# Mutating a nanobody against an auxin-induced SAUR protein

The target is an auxin-induced SAUR protein from flowering plants, possibly a single domain of it: MAILGMIKKSSTTKDVPKGHFVVYVGETQKKRFVVPISFLNEPLFQHLLSQVEEEFGFNHPMGGVTIPCSEDFFIDLTSRLRK

The starting binder is a nanobody of 126 residues: QVQLQESGGGLVAAGGSLRLSCAASGNISDISAIGWYRQAPGKERELVASITRLGKTKYADSVKGRFTISRDNAKNTVYLAMASLKPEDTAVYYCAARLTLRVLILGGLGYGENYWGQGTQVTVSS

Predicted complex (target, then binder):
């Protein structure tokens, strides 16, 4: 399939609970996380996404949301959103 | 919806200058970056310059030191000042807008989707 890298696979989206989305975290080796949509309303998460937008500009990788931070930083940040 | 309108293209002699404008309208808050692409006959479209919401700029190596991207927030307009133009800069120049990640996530859209202007021709005579 010549366009496989541009098409979201249904199996990837089907293992995602309703009200969630997928992010890939890492600078070189990407790890998949599933996070709730409610995070889009959290100031800390909004700030993280803004930083990603600033870093990538027009160069964001295709195929999914990519966050170029360490796994440990991401886990720490998201753990705070449960407060 | 986002709409982009380019202007400022034309015919110019080598060594000359032009300034392109890209006026944005509609859901401006959905834009995370605006950039200029160009496409010469028989070639693929290439990004030549971009500016993010917070003002970070990037340039293709082929235009560094000659082109400057800037923004006037009061007019919602991004400019590409082109100096020391060369015949190889001849192309159709397209303004493009990149959406915020929040909008893409909520809309279920493919990442890397752009809104495009209709293009403006720049011709540099030798």
């Amino acid at each position: 399939m010549a366009i496989l890298g541009m098409i979201k696979k249904s199996s990837t989206t089907k293992d995602v609970p309703k009200g969630h989305f997928v992010v890939y975290v890492g600078e070189t080796q990407k790890k998949r996380f599933v996070v709730p949509i409610s995070f889009l309303n959290e100031p800390l998460f909004q700030h993280l996404l803004s930083q990603v937008e600033e870093e990538f500009g027009f160069n964001h990788p295709m195929g999914g949301v990519t966050i170029p931070c360490s796994e440990d930083f991401f886990i720490d940040l998201t753990s705070r959103l449960r407060k | 919806q986002v709409q982009l309108q380019e202007s400022g293209g034309g015919l110019v002699a080598a060594g000359g200058s032009l300034r392109l404008s890209c006026a944005a309208s509609g859901n401006i808050s959905d834009i995370s970056a605006i950039g200029w692409y160009r496409q010469a006959p028989g070639k693929e479209r290439e990004l030549v310059a971009s500016i993010t919401r917070l003002g970070k700029t990037k340039y293709a190596d082929s235009v560094k030191g000659r082109f400057t991207i800037s923004r006037d927030n009061a007019k919602n307009t991004v400019y590409l000042a082109m100096a020391s133009l060369k015949p190889e800069d001849t192309a159709v120049y397209y303004c493009a807008a990149r959406l915020t990640l929040r909008v893409l996530i909520l809309g279920g859209l493919g990442y890397g989707e752009n809104y495009w202007g209709q293009g403006t021709q720049v011709t540099v005579s030798s």

Numbering runs sequentially along each chain and follows no antibody scheme. The site centers on a target helix and the loop after it. The nanobody's CDR2 meets target E54 and E55, while framework and CDR residues surround target F58. CDR3 extends to a hydrophobic surface that includes target F21, L40, L49, V52 and V65.

All structures and effects here come from comparing computed models of the complex, not from measurement. Each step mutates the parent sequence, meaning the best nanobody so far.

## Step 1: Y to P at position 111

Y111, in CDR3, rests against target H60. With proline there, the nanobody is predicted to bind better, and this becomes the parent sequence. P111 keeps the H60 contact and adds target G64. Its compact ring probably fits close to this glycine-containing loop, and it may also stiffen CDR3.

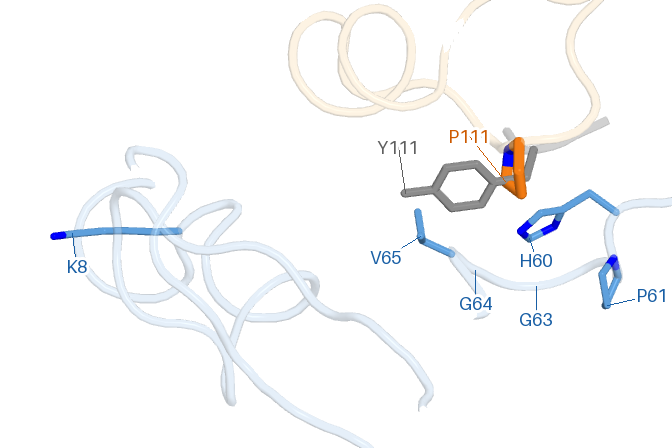
Y to P at position 111 near target H60, G64 and V65, with the old side chain gray, the new one orange and target residues blue. In every panel, a dashed line is a polar contact in that particular model; the description keeps to bonds found in a majority of the models.

## Step 2: P to N at position 111

P111 lies against target H60 and G64. Asparagine is predicted to bind worse, so proline stays. N111 loses both contacts and only grazes target M62, although binder L101 now reaches H60. A flexible, polar residue seems a poor substitute for the ring.

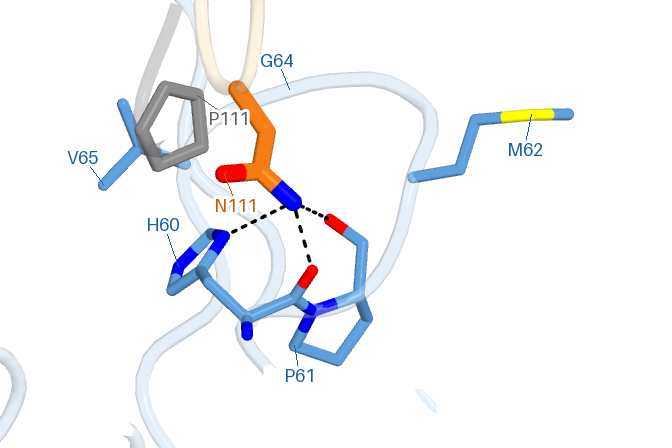
P to N at position 111, with target H60, M62 and G64.

## Step 3: S to T at position 32, R to S at position 98

S32 in CDR1 touches target E53. R98 in CDR3 lies along target F58 and hydrogen bonds to its backbone. The double mutant is predicted to bind far worse and is discarded. It yields no reliable pose, so its contacts cannot be read. Losing the long side chain beside F58 is a plausible cause, but the mutation at 32 could also contribute.

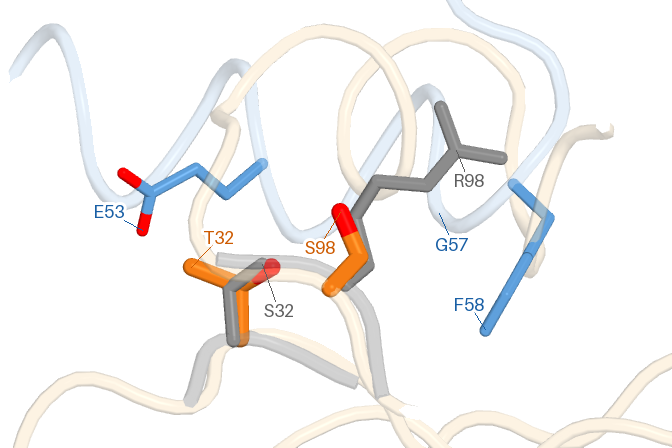
S to T at 32 and R to S at 98, laid onto the parent's pose near target E53 and F58.

## Step 4: V to R at position 103, P to S at 111, G to D at 112

Of these CDR3 residues, only P111 makes steady contact, with target H60 and G64. Together the mutations are predicted to bind worse, and none is kept. None of the new side chains holds on to the target. Binder R98 shifts its hydrogen bond from the backbone of target F58 to that of H60, binder K58 gains one to the backbone of target F56, and binder L101 reaches H60. Losing proline may explain the decline, as in step 2, though it is not isolated here.

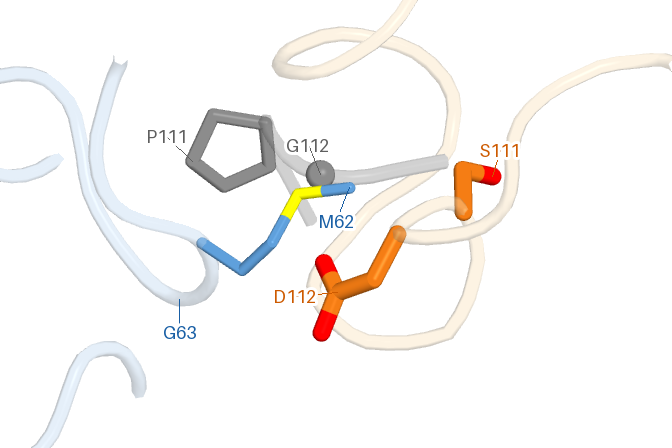
P to S at 111 and G to D at 112 near target M62 and G63, with the old binder laid onto the new pose.

## Step 5: K to H at position 56, P to D at position 111

K56 in CDR2 only brushes target E54 and E55, while P111 sits against target H60 and G64. This pair is predicted to bind worse, leaving the parent sequence unchanged. H56 gains contact and a hydrogen bond with target E54, but D111 leaves the target loop and merely skims target M1 and A2. Any benefit from histidine may be outweighed by another polar replacement for proline.

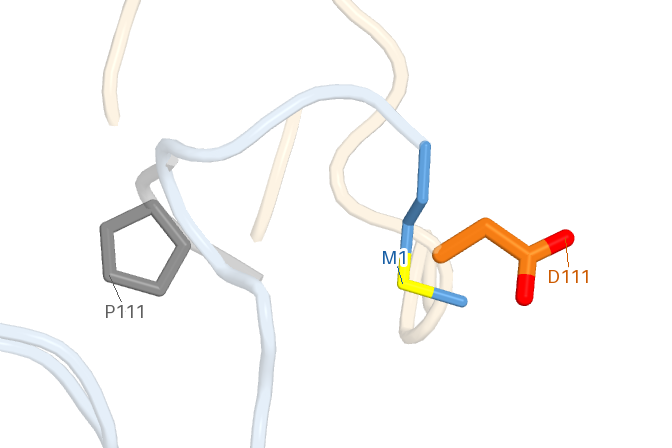
P to D at position 111 near target M1, with the old binder laid onto the new pose.

## Step 6: I to V at position 34, L to F at 54, L to F at 106

I34 in CDR1 grazes target F58, and L106 in CDR3 touches target L40. L54 in CDR2 lies against target E54 and bonds to it through its own backbone. The variant is predicted to bind worse and is set aside. V34 changes little and F106 adds target I37, but binder R53 and F54 both lack the backbone hydrogen bonds to E54. A disturbed CDR2 turn is the likeliest cost.

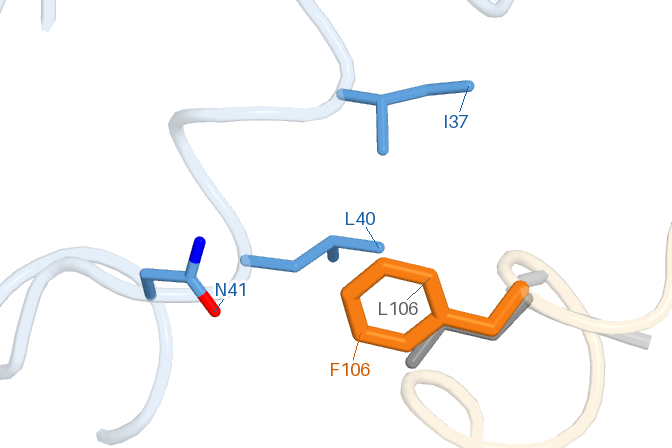
L to F at position 106, with target I37, L40 and N41.

## Step 7: L to P at position 54

The backbones of binder L54 and R53 both hydrogen bond to target E54. Proline alone is predicted to bind worse, so leucine remains. P54 still touches E54, but both bonds disappear. Proline has no amide hydrogen to donate, yet the same bonds vanish in the phenylalanine variant, suggesting that the precise shape of the turn also matters.

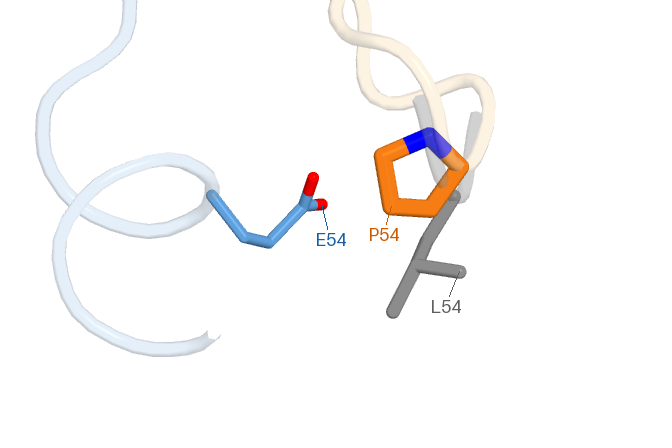
L to P at position 54, beside target E54.

## Step 8: R to K at position 98, Y to L at position 115

R98 contacts target F58 and bonds to its backbone, whereas Y115 in CDR3 has no steady partner. The pair is predicted to bind better, and both mutations enter the parent sequence. K98 keeps the F58 contact without the hydrogen bond, L115 stays clear of the target, and binder L101 gains target H60. That bond is evidently dispensable here. The contacts do not explain the improvement, and neither mutation can take sole credit.

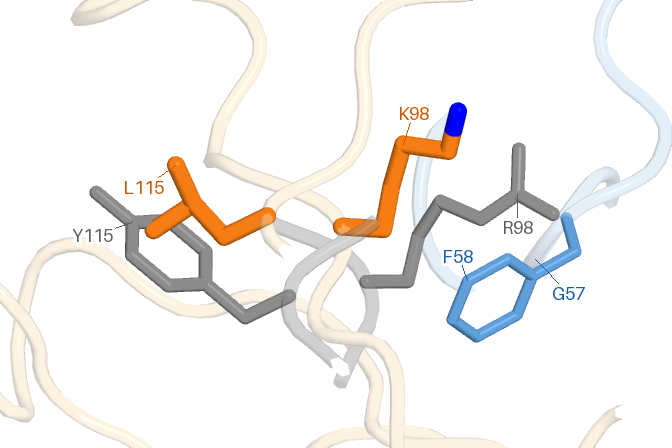
R to K at 98 and Y to L at 115, with target G57 and F58.

## Step 9: K to R at position 58

Binder K58, in CDR2, hydrogen bonds to the backbone of target E55. Arginine is predicted to bind about as well and is not adopted. R58 bonds to the backbones of both target E55 and F56, as its branched tip allows. An exposed hydrogen bond competes with water, which may be why the addition brings no clear gain.

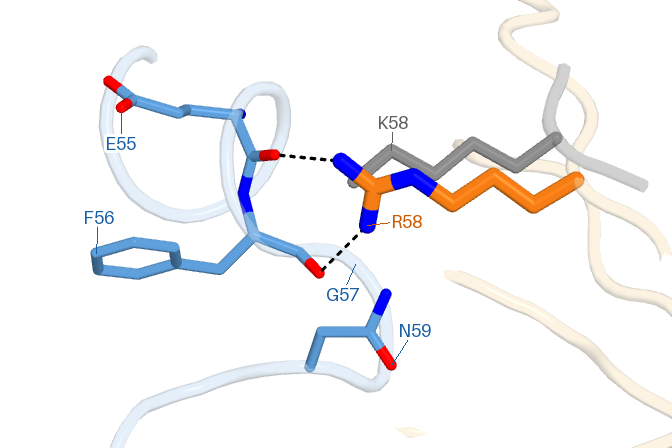
K to R at position 58, with target E55 and F56.

## Step 10: K to R at position 58, G to L at 107, N to I at 114

Binder K58 bonds to the backbone of target E55. In CDR3, G107 grazes target I7 and N114 lies against target F58. The triple mutant is predicted to bind better and becomes the parent sequence. R58 again bonds to E55 and F56, L107 has no steady contact, I114 meets F58, and binder P111 now also reaches target V65.

Since arginine alone makes little difference, the gain probably involves position 107 or 114. Isoleucine offers a nonpolar surface to an aromatic ring, and replacing glycine may restrain the loop, but these effects are not separated.

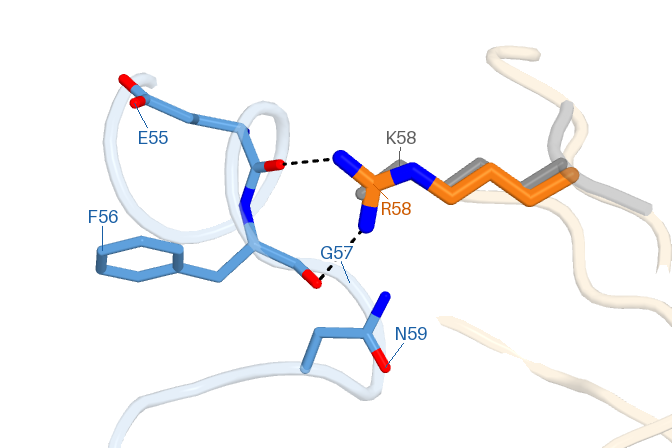
K to R at position 58 in the triple mutant, with target E55, F56 and N59.

## Step 11: L to Y at position 106

L106 touches target L40. Tyrosine leaves predicted binding about the same, so leucine is retained. Y106 keeps L40, adds target I37 and hydrogen bonds to target N41. This part of the site appears to have room for a ring without rewarding it.

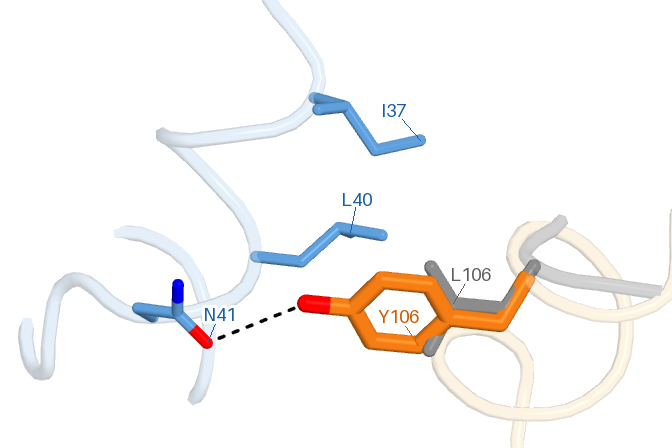
L to Y at position 106, with target I37, L40 and N41.

## Step 12: L to P at position 107, P to I at position 111

L107 has no steady target contact, while P111 nestles against target H60, G64 and V65. The variant is predicted to bind far worse and is dropped. P107 remains off the target, and I111 keeps proline's partners and adds target M62. Binder K56, however, loses a hydrogen bond it makes in the parent to the backbone of target E55. The contacts hardly account for so large a decline; moving the proline may strain CDR3.

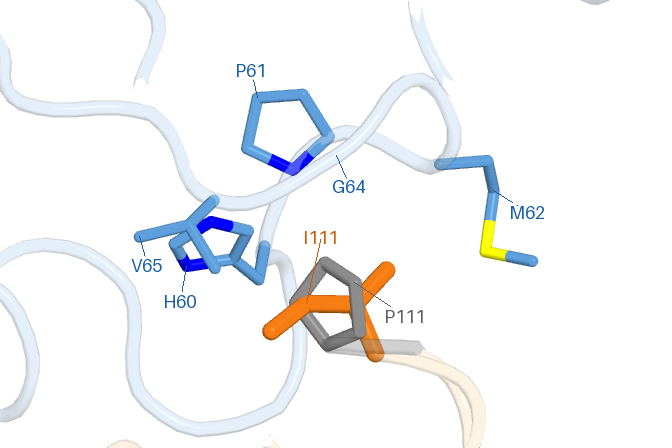
P to I at position 111, with target H60, M62, G64 and V65.

## Step 13: L to K at position 101

L101 in CDR3 sits among target L49, V52, E53 and H60, and its backbone bonds to E53. With lysine, the nanobody is predicted to bind far worse, so leucine stays. K101 keeps the helix contacts and the backbone bond, and now hydrogen bonds to H60, while binder P111 loses target V65. Placing a charge in a largely hydrophobic hollow probably costs much more than the new bond returns.

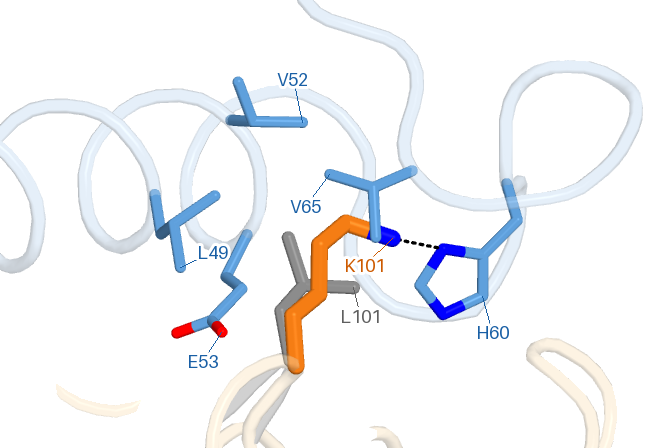
L to K at position 101, with target L49, V52, E53 and H60.

## Step 14: G to L at position 35, A to W at 96, P to N at 111

G35 in CDR1 lightly touches target F58, A96 in CDR3 rests against it, and P111 meets target H60, G64 and V65. This combination is predicted to bind far worse and is not kept. The pose shifts: L35 and W96 make no steady contact, and N111 moves to target P61. Binder A33 and Y37 lose F58, although binder R58 picks it up, and binder R53 loses its bond to target E54. The bulky residues probably fill the space F58 needs, compounding the loss of proline.

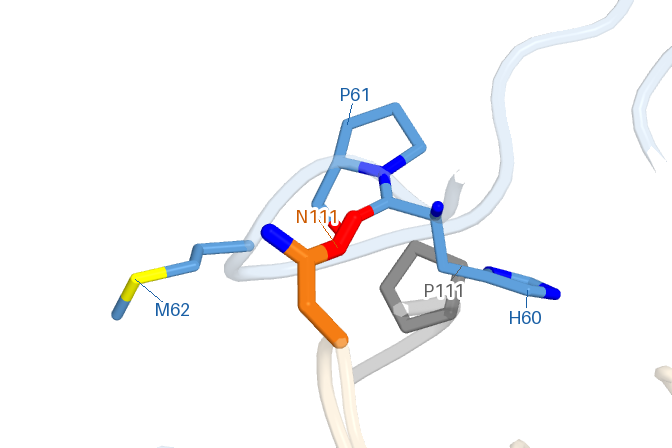
P to N at position 111 near target H60, P61 and M62, with the old binder laid onto the new pose.

## Step 15: T to Y at position 52, K to I at position 98

T52 in CDR2 touches and hydrogen bonds to target E54, and K98 lies along target F58. The pair is predicted to bind far worse, and the parent sequence stands. Y52 and I98 keep those neighbors and both reach target G57, but the hydrogen bonds from binder positions 52, 53 and 54 to E54 are lost, as is the bond from binder K56 to target E55. Binder R58 gains a bond to the E54 backbone, and binder L101 reaches target V65. Tyrosine may be too large for the CDR2 network, though isoleucine could share the blame.

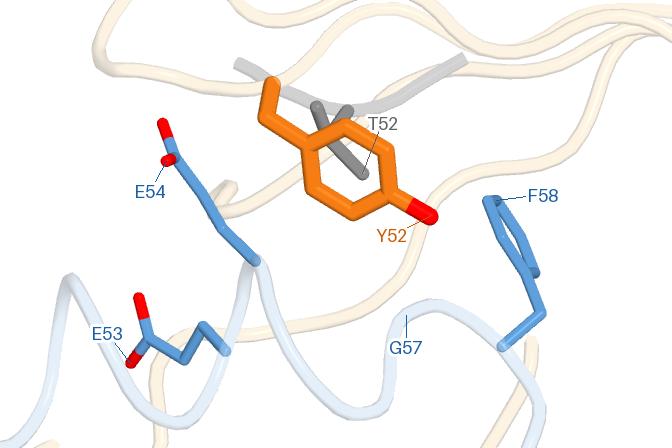
T to Y at position 52, with target E54, G57 and F58.

## Step 16: I to M at position 34, K to R at position 56

I34 grazes target F58, and binder K56 bonds to the backbone of target E55. These mutations are predicted to bind about equally well and are not carried forward. M34 remains marginal, while R56 bonds to the backbones of both target E54 and E55. As in step 9, an extra hydrogen bond from arginine seems to add little.

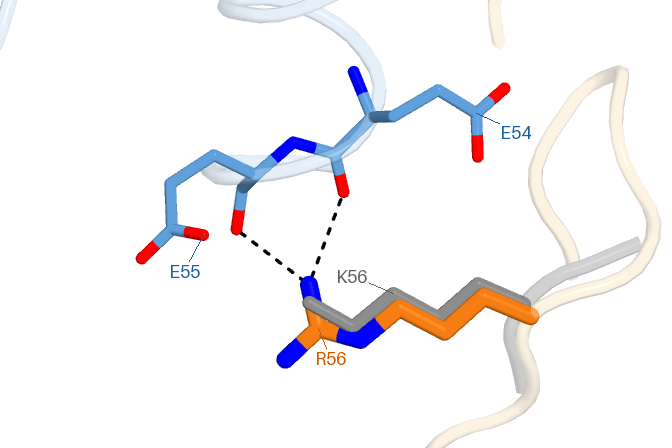
K to R at position 56, with target E54 and E55.

## The resulting nanobody

The best design is the parent sequence from step 10: QVQLQESGGGLVAAGGSLRLSCAASGNISDISAIGWYRQAPGKERELVASITRLGKTRYADSVKGRFTISRDNAKNTVYLAMASLKPEDTAVYYCAAKLTLRVLILLGLGPGEILWGQGTQVTVSS

It carries K to R at 58, R to K at 98, G to L at 107, Y to P at 111, N to I at 114 and Y to L at 115. It is predicted to bind far better than the starting nanobody, with a confidently modelled interface. In that model, binder R102 also touches target L40 and hydrogen bonds to target N41.

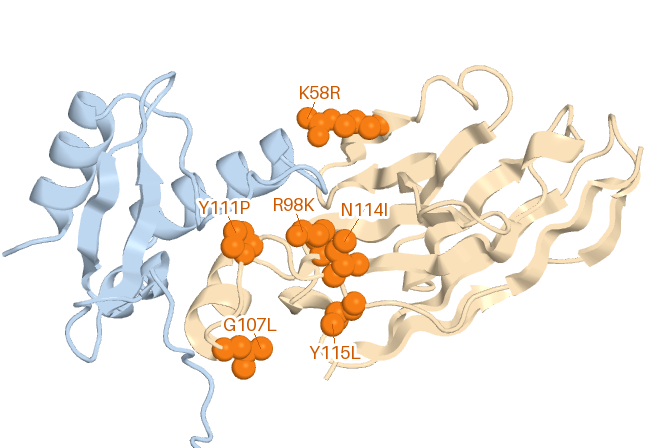
The final complex, with the target pale blue, the binder pale orange and side chains that differ from the start as orange spheres.

## What this target wants from a binder

The predictions favor a roomy pocket for target F58, lined by binder A33, Y37, L47, S50, A96, K98 and I114. Positions 35 and 96 appear best kept small, and 98 long and flexible, though those inferences rest on combined mutations. Target E54 favors an intact CDR2 turn, with a small hydroxyl side chain at 52 and backbone hydrogen bonds from 53 and 54. Lysine or arginine serves at binder 56 and 58.

In CDR3, the models favor leucine at 101 against target L49 and V52, nonpolar residues at 105 and 106 near target L40, and proline at 111 against target H60, G64 and V65. They disfavor a positive charge at 101, replacing proline at 111, crowding the F58 pocket and distorting the CDR2 turn. Extra hydrogen bonds at the edges of the site bring little predicted benefit on their own.